Scientist: An arginine sits in a loop of the target, a phosphoesterase, just ahead of a helix at the binding site. The target sequence is: MLTICSDTHSLDGHALTGRTLEAVREADQVIHAGDFTSTSALDAFQDEAKRLDAVHGNADRMAVRDRLPTARIVEYEGIRFAVTHRKRGGATALSLFGRQREADVVVSGHSHQPSVVDADGLTLLNPGSHADPRGNRPGHAELEPAAGGLDGRLCQPDGTVFEEFRIEP

The starting minibinder, 85 residues long, is: QKHEEEDEEYFRFLYNKLVDLAKNGTNREIIEFLRILIAAFRRARGNPRRRKQLRELIEAAIDALEDRGGASEILEEFEKEIEKQ

Predicted starting complex, target first:
């Protein structure tokens, strides 16, 4: 399983609870799209995850920014993820970012709003925020290998699945 | 309906050009395209829908240049155009 988080905004530890914490622990790989805030939070994610691939965001402290790239490519089960926290040009810029890198999925954060959007065969995914939803659903994403692609879901910490989607290579 | 189709074709044409330049072009070629977009943005005064489309493309192209380390000159030029609004 691949677990995707963003915008967890913690000054002490990861602050994960419920299904979100279980999903991070169970995953073979975790993507975090930025805004840990503190090194304590980043260290806690590294301790919980079997493998963590992360970028930094606009609210990350300098010590976090020094440890993480602005953007990266992550592969999971033959699916190509382009990860960046935000783009000034919004969905147009995120789609360009993904196409330039021949991605199947673009993962971003910043808005704290979970969403899945199809942009002409490119999936734009925001997992939302577990700890700081800002009036949105608190969430994370979980993806599992199925039938030559990935089956995905947006989940709340209480275990509620509120959106299902599929990624094809 | 005809105008919507023309605006969609216009945006799609420019977006596809930008995708090609971001994959295969040089920073100089992207900057030249940005200047064309900024000129079109200026000419679209009084057309809020067209200006919104062009702003999205311009901002996406600047983001692509920042990823490549080449955005400083053209970003200054675009900021001046935004201030004229």
């Amino acid at each position: 399983m691949l677990t995707i988080c963003s915008d967890t905004h913690s000054l002490d530890g990861h602050a994960l609870t419920g299904r979100t914490l279980e999903a991070v622990r169970e995953a073979d790989q975790v993507i975090h799209a930025g805004d840990f805030t503190s090194t304590s939070a980043l260290d806690a994610f590294q301790d919980e995850a079997k493998r963590l691939d992360a970028v930094h965001g606009n609210a990350d402290r300098m010590a976090v920014r020094d440890r993480l790239p602005t953007a990266r490519i992550v592969e999971y089960e033959g699916i190509r993820f382009a990860v960046t926290h935000r783009k000034r040009g919004g969905a147009t810029a995120l789609s360009l970012f993904g196409r330039q890198r021949e991605a199947d999925v673009v993962v971003s954060g910043h808005s704290h709003q979970p969403s899945v959007v199809d942009a002409d065969g490119l999936t734009l995914l925001n997992p939302g925020s577990h700890a700081d939803p800002r009036g949105n659903r608190p969430g994370h994403a979980e993806l599992e290998p199925a039938a030559g692609g990935l089956d995905g879901r947006l989940c709340q910490p209480d275990g509620t699945v509120f959106e299902e989607f599929r990624i094809e290579p | 309906q005809k105008h919507e189709e023309e605006d969609e074709e216009y945006f799609r044409f420019l977006y596809n050009k930008l995708v090609d330049l971001a994959k295969n072009g040089t920073n100089r070629e992207i900057i030249e395209f940005l200047r064309i977009l900024i000129a079109a943005f200026r000419r679209a005064r009084g057309n809020p829908r067209r200006r919104k489309q062009l702003r999205e493309l311009i901002e996406a192209a600047i983001d692509a240049l920042e990823d490549r380390g080449g955005a400083s000159e053209i970003l200054e030029e675009f900021e001046k155009e935004i201030e004229k609004q």

How do they meet?

Colleague: That arginine, target R88, faces binder helix 3, as do target K87 and R101. Binder helix 1 lies along the target helix from T92 to Q100. All structures and binding outcomes here are predictions, with no measurements behind them.

Scientist: What about A to R at position 60, in binder helix 3?

Colleague: The alanine rests against target T92 and A93. With the replacement, predicted binding is far weaker than for the starting design, our baseline. No reliable pose emerges, but a long, charged side chain probably cannot fit where a methyl group sits.

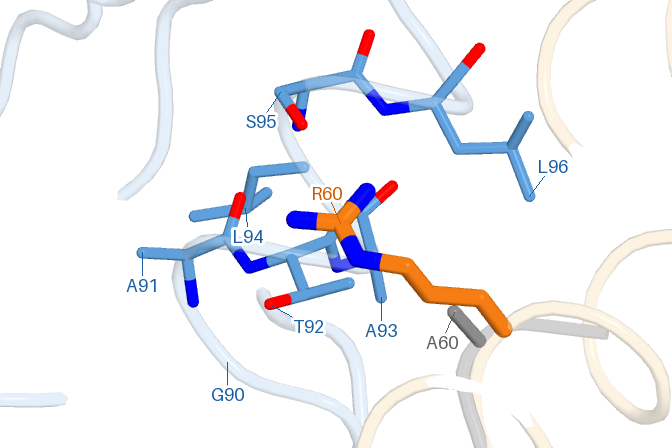
A to R at position 60, overlaid on the earlier pose near target T92 and A93, with the old side chain gray, the new one orange and target residues blue. Throughout, dashed lines are the polar contacts of just the one model drawn; the text follows the consensus of the predictions, so the two can differ.

Scientist: And F to V at position 11 with K to G at position 23?

Colleague: In helix 1, F11 grazes target T92 and K23 leans on target Q100. This variant ranks far lower and cannot be placed with confidence. Glycine removes a contacting side chain and may loosen the helix, though either replacement could be responsible.

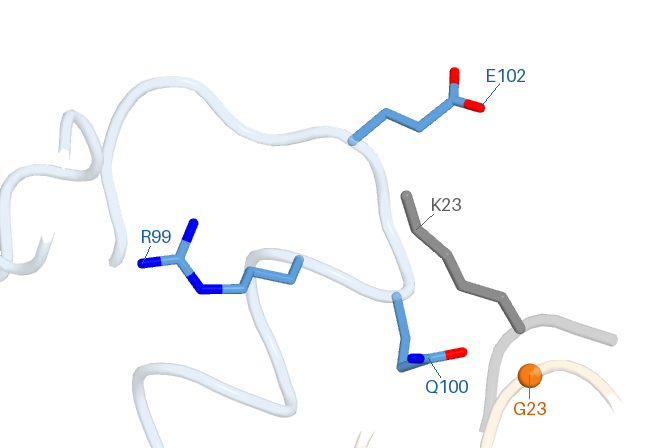
K to G at position 23, near target R99, Q100 and E102.

Scientist: How about I to L at position 62 with A to F at position 64?

Colleague: Both are in helix 3, where I62 brushes target R88 and A64 just reaches target L96 and Q100. The pair is predicted to destabilize the complex. F64 settles against Q100, and binder E56 and D63 gain contacts, but helix 1 loses packing on target R99 and Q100. The ring may nudge that helix aside, though its effect is not isolated.

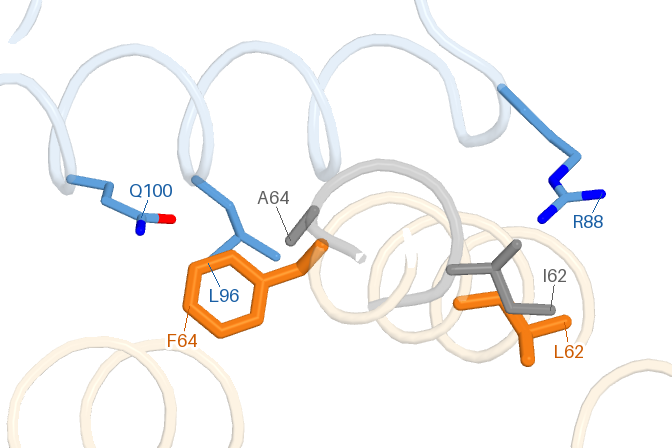
A to F at position 64 and I to L at position 62, with target R88, L96 and Q100.

Scientist: What comes of D to N at position 63 with E to I at position 66?

Colleague: Both helix 3 acids form salt bridges with target R88. D63 also touches target K87, R88 and A93, and hydrogen-bonds to the backbone of R88 and G89. The variant is much less likely to bind, by the model. N63 keeps only K87 packing and the R88 backbone bond, while I66 makes no lasting contact. Losing both charges beside the arginine probably outweighs binder E59's new contacts with G89.

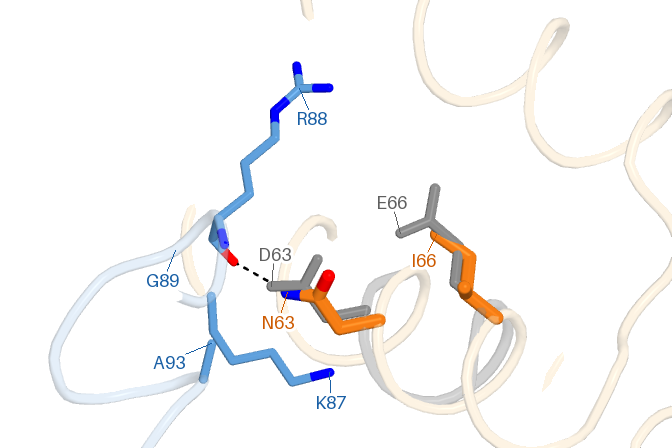
D to N at position 63 and E to I at position 66, with target K87, R88, G89 and A93.

Scientist: And E to L at position 66 alone?

Colleague: It replaces one partner of target R88, and predicted binding is weaker. Leucine only skims the arginine, and binder D63 loses its own R88 salt bridge and its bond to the target G89 backbone. E66 may help hold the loop in position for D63.

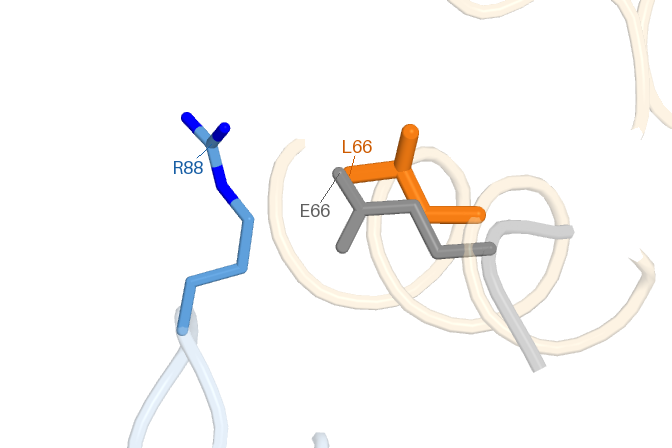
E to L at position 66, beside target R88.

Scientist: What does L to M at position 18 do?

Colleague: This helix 1 leucine nestles against target L96. The replacement is predicted to be very damaging. There is no dependable pose to explain why, but flexible methionine may fit that hydrophobic spot less well than branched leucine.

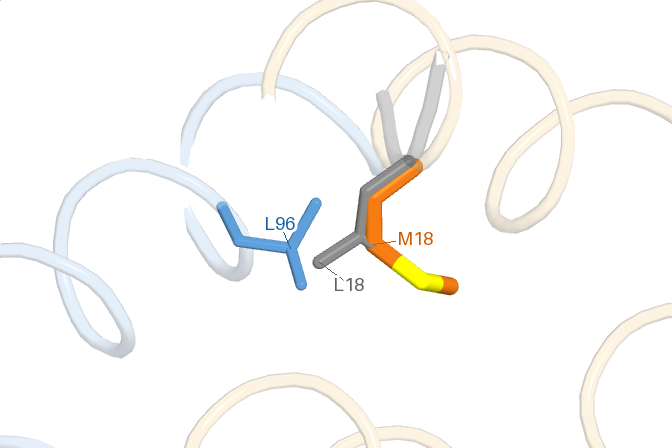
L to M at position 18, beside target L96.

Scientist: Take A to V at position 22 with I to V at position 62.

Colleague: Binder A22 touches target Q100 and hydrogen-bonds to it through its own backbone, while I62 brushes target R88. The variant ranks lower. V22 keeps the packing without the bond, V62 loses contact, and binder D63 gives up its bonds to R88 while gaining a salt bridge to target K87. Valine suits helices poorly and may shift the fit, but the two replacements cannot be separated.

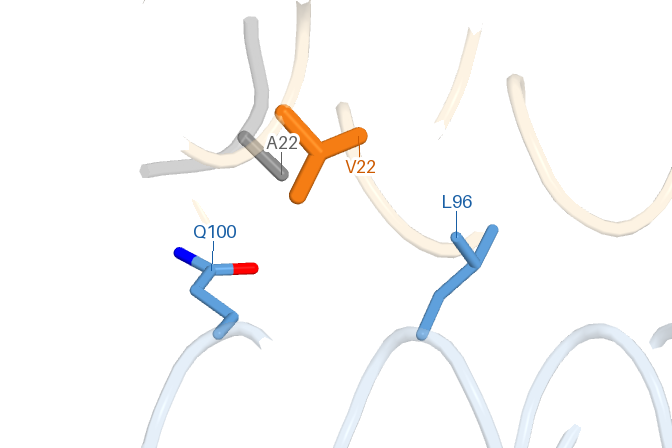
A to V at position 22, with target L96 and Q100.

Scientist: What about E to Y at position 59 with R to Q at position 68?

Colleague: In helix 3, E59 lies against target R88, and R68 scarcely reaches target Q100. Predicted binding is stronger, so both replacements enter the baseline. Y59 and Q68 keep the same partners, so the contacts do not explain the gain. An aromatic ring may pack better on arginine, or shedding a positive charge may suit this basic site.

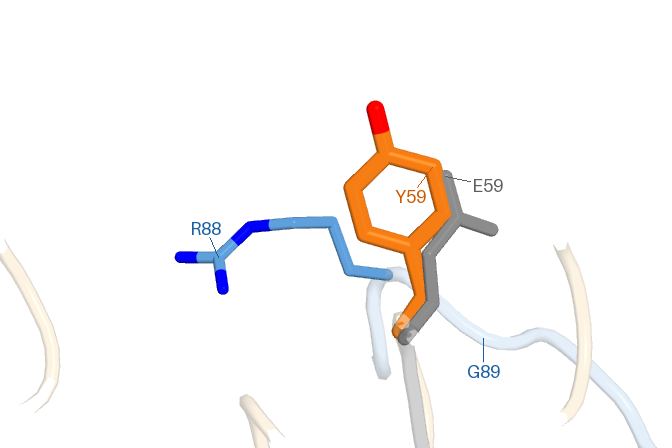
E to Y at position 59, with target R88 and G89.

Scientist: And F to Y at position 11?

Colleague: The phenylalanine lightly touches target T92. The variant ranks about level, and the baseline stays. The new hydroxyl hydrogen-bonds to T92, perhaps only repaying the cost of leaving water.

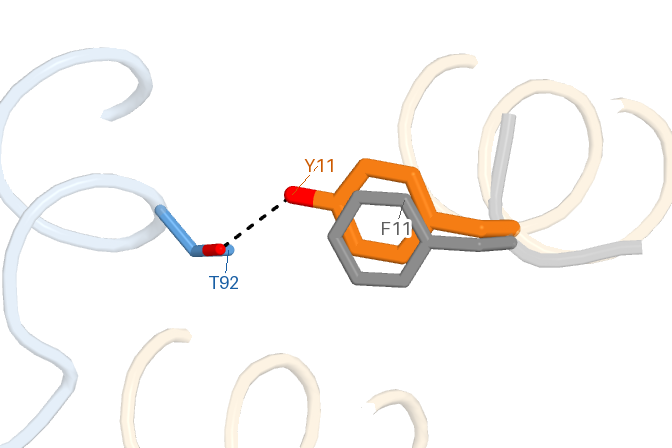
F to Y at position 11, beside target T92.

Scientist: How does Y to F at position 15 fare?

Colleague: This helix 1 tyrosine lies on target T92 and R99 and hydrogen-bonds to S95 and R99. The replacement is predicted to stabilize the complex and joins the baseline. Phenylalanine gives up those bonds but contacts target T92, S95, L96 and R99. Without the hydroxyl, the ring probably seats more snugly.

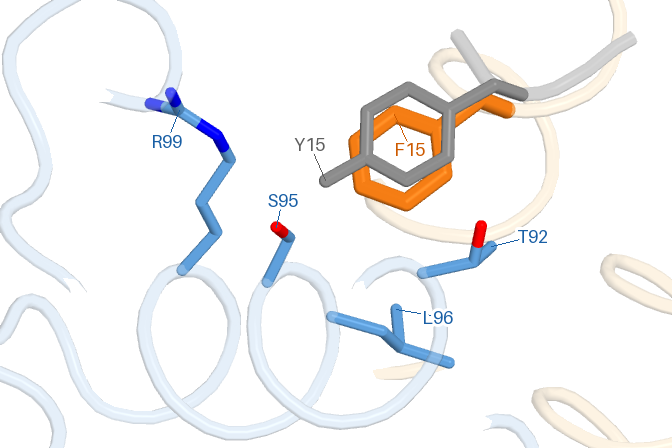
Y to F at position 15, with target T92, S95, L96 and R99.

Scientist: What happens with D to E at position 67?

Colleague: This helix 3 aspartate forms salt bridges with target K87 and R101. The variant is less likely to bind, by the model. Both bridges persist, so the cause is unclear, though the longer side chain may be costlier to hold in place.

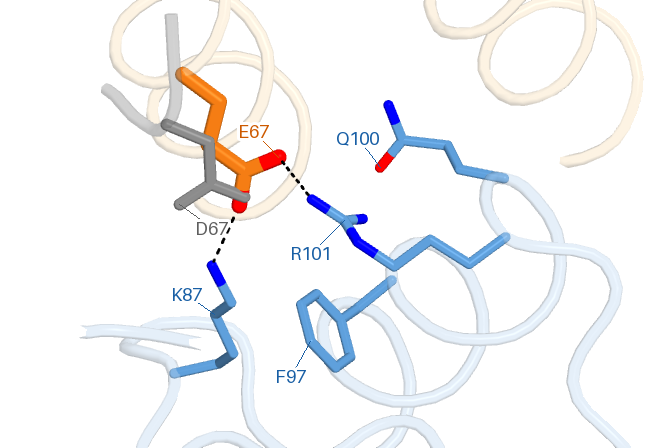
D to E at position 67, near target K87 and R101.

Scientist: Suppose E to D at position 56 accompanies D to E at position 67?

Colleague: In the baseline, E56 of helix 3 touches and hydrogen-bonds to target T92, while D67 bridges target K87 and R101. This combination ranks lower. D56 keeps the packing but not the bond, and E67 keeps both bridges. Position 67 alone could account for the drop.

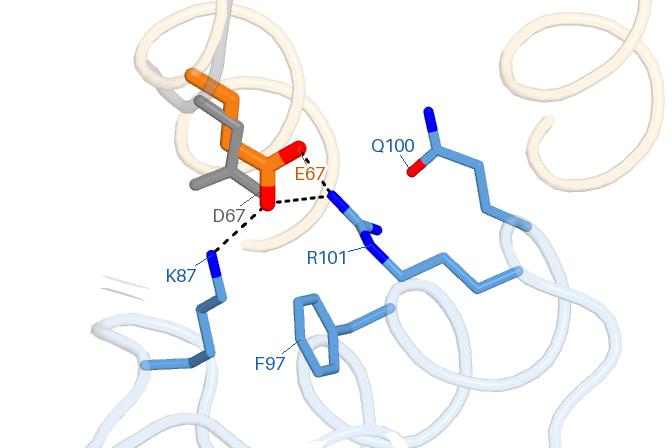
D to E at position 67, with target K87, F97, Q100 and R101.

Scientist: And K to Y at position 23?

Colleague: The baseline lysine rests on target Q100 and forms a salt bridge with target E102. Predicted binding becomes far weaker. Tyrosine offers E102 only a hydrogen bond, and amid other shifts, binder E56 and L75 lose their packing on target T92 and R88. Lysine's charge and reach probably both matter.

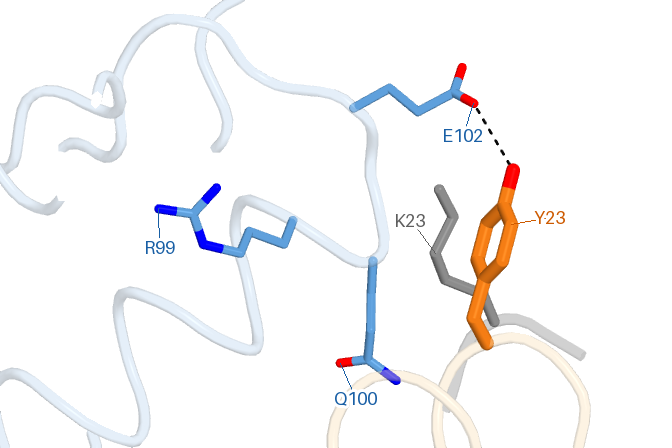
K to Y at position 23, with target R99, Q100 and E102.

Scientist: What about E to D at position 56 by itself?

Colleague: The glutamate meets target T92 through packing and a hydrogen bond. Shortening it is predicted to be tolerated, with little change, and the baseline keeps E56. Only the packing survives, suggesting that the bond adds little and that position 67 drives the paired variant's loss.

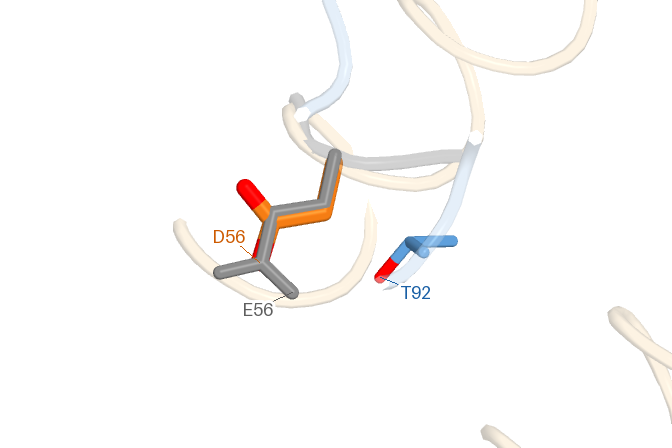
E to D at position 56, beside target T92.

Scientist: And E to D at position 8?

Colleague: This helix 1 glutamate has no lasting target contact. Predicted binding is essentially unchanged, and the baseline stands. Aspartate finds no partner either, which likely explains it.

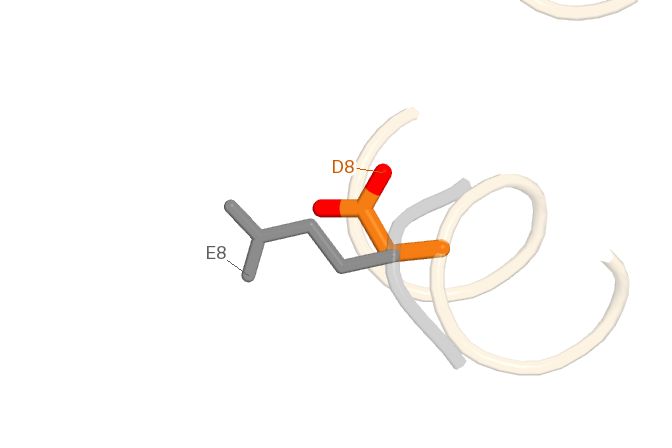
E to D at position 8, with no target residue close enough to draw.

Scientist: How about I to Y at position 36 with D to E at position 67?

Colleague: I36, in helix 2, does not steadily touch the target, while D67 pairs with target K87 and R101. Together the replacements are predicted to be damaging. Y36 stays out of contact, E67 retains both bridges, and target R88 trades packing with binder L75 for a salt bridge with binder E79. Position 67 may again be enough to explain it.

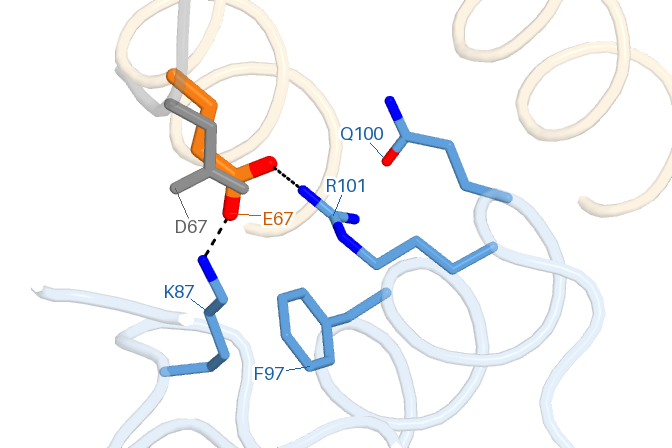
D to E at position 67, among target K87, F97, Q100 and R101.

Scientist: Which design ranks highest overall?

Colleague: The one carrying Y to F at position 15, E to Y at position 59 and R to Q at position 68. Its predicted binding is far stronger than the start's, and its interface is confidently modelled. Its sequence is: QKHEEEDEEYFRFLFNKLVDLAKNGTNREIIEFLRILIAAFRRARGNPRRRKQLRELIYAAIDALEDQGGASEILEEFEKEIEKQ

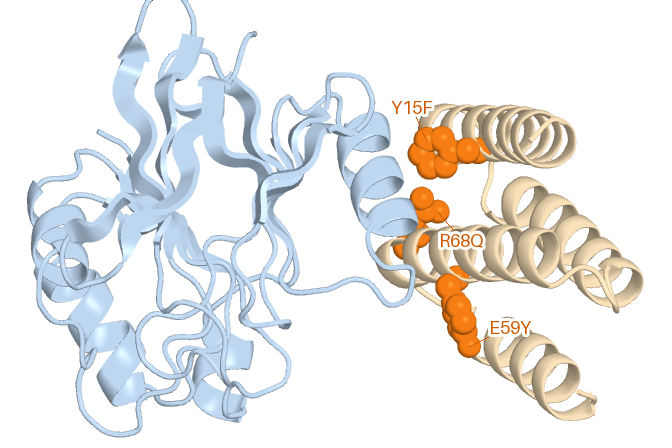
The whole final complex, with the target pale blue, the binder pale orange and side chains that differ from the start as orange spheres.

Scientist: So what does this target want from a binder?

Colleague: Along the target helix, the predictions favor close nonpolar packing, with binder F15, L18 and V19 around target L96, and small alanines at binder positions 22 and 60. Around that patch they favor complementary charges: binder D63 and E66 for target R88, the short D67 for target K87 and R101, and binder K23 for target E102. Binder Y59, against R88, and Q68 are favored as a pair. The predictions argue against a bulky, charged residue at binder position 60, methionine at 18, glutamate at 67, losing the lysine at 23, and neutralizing the acids that form salt bridges with R88.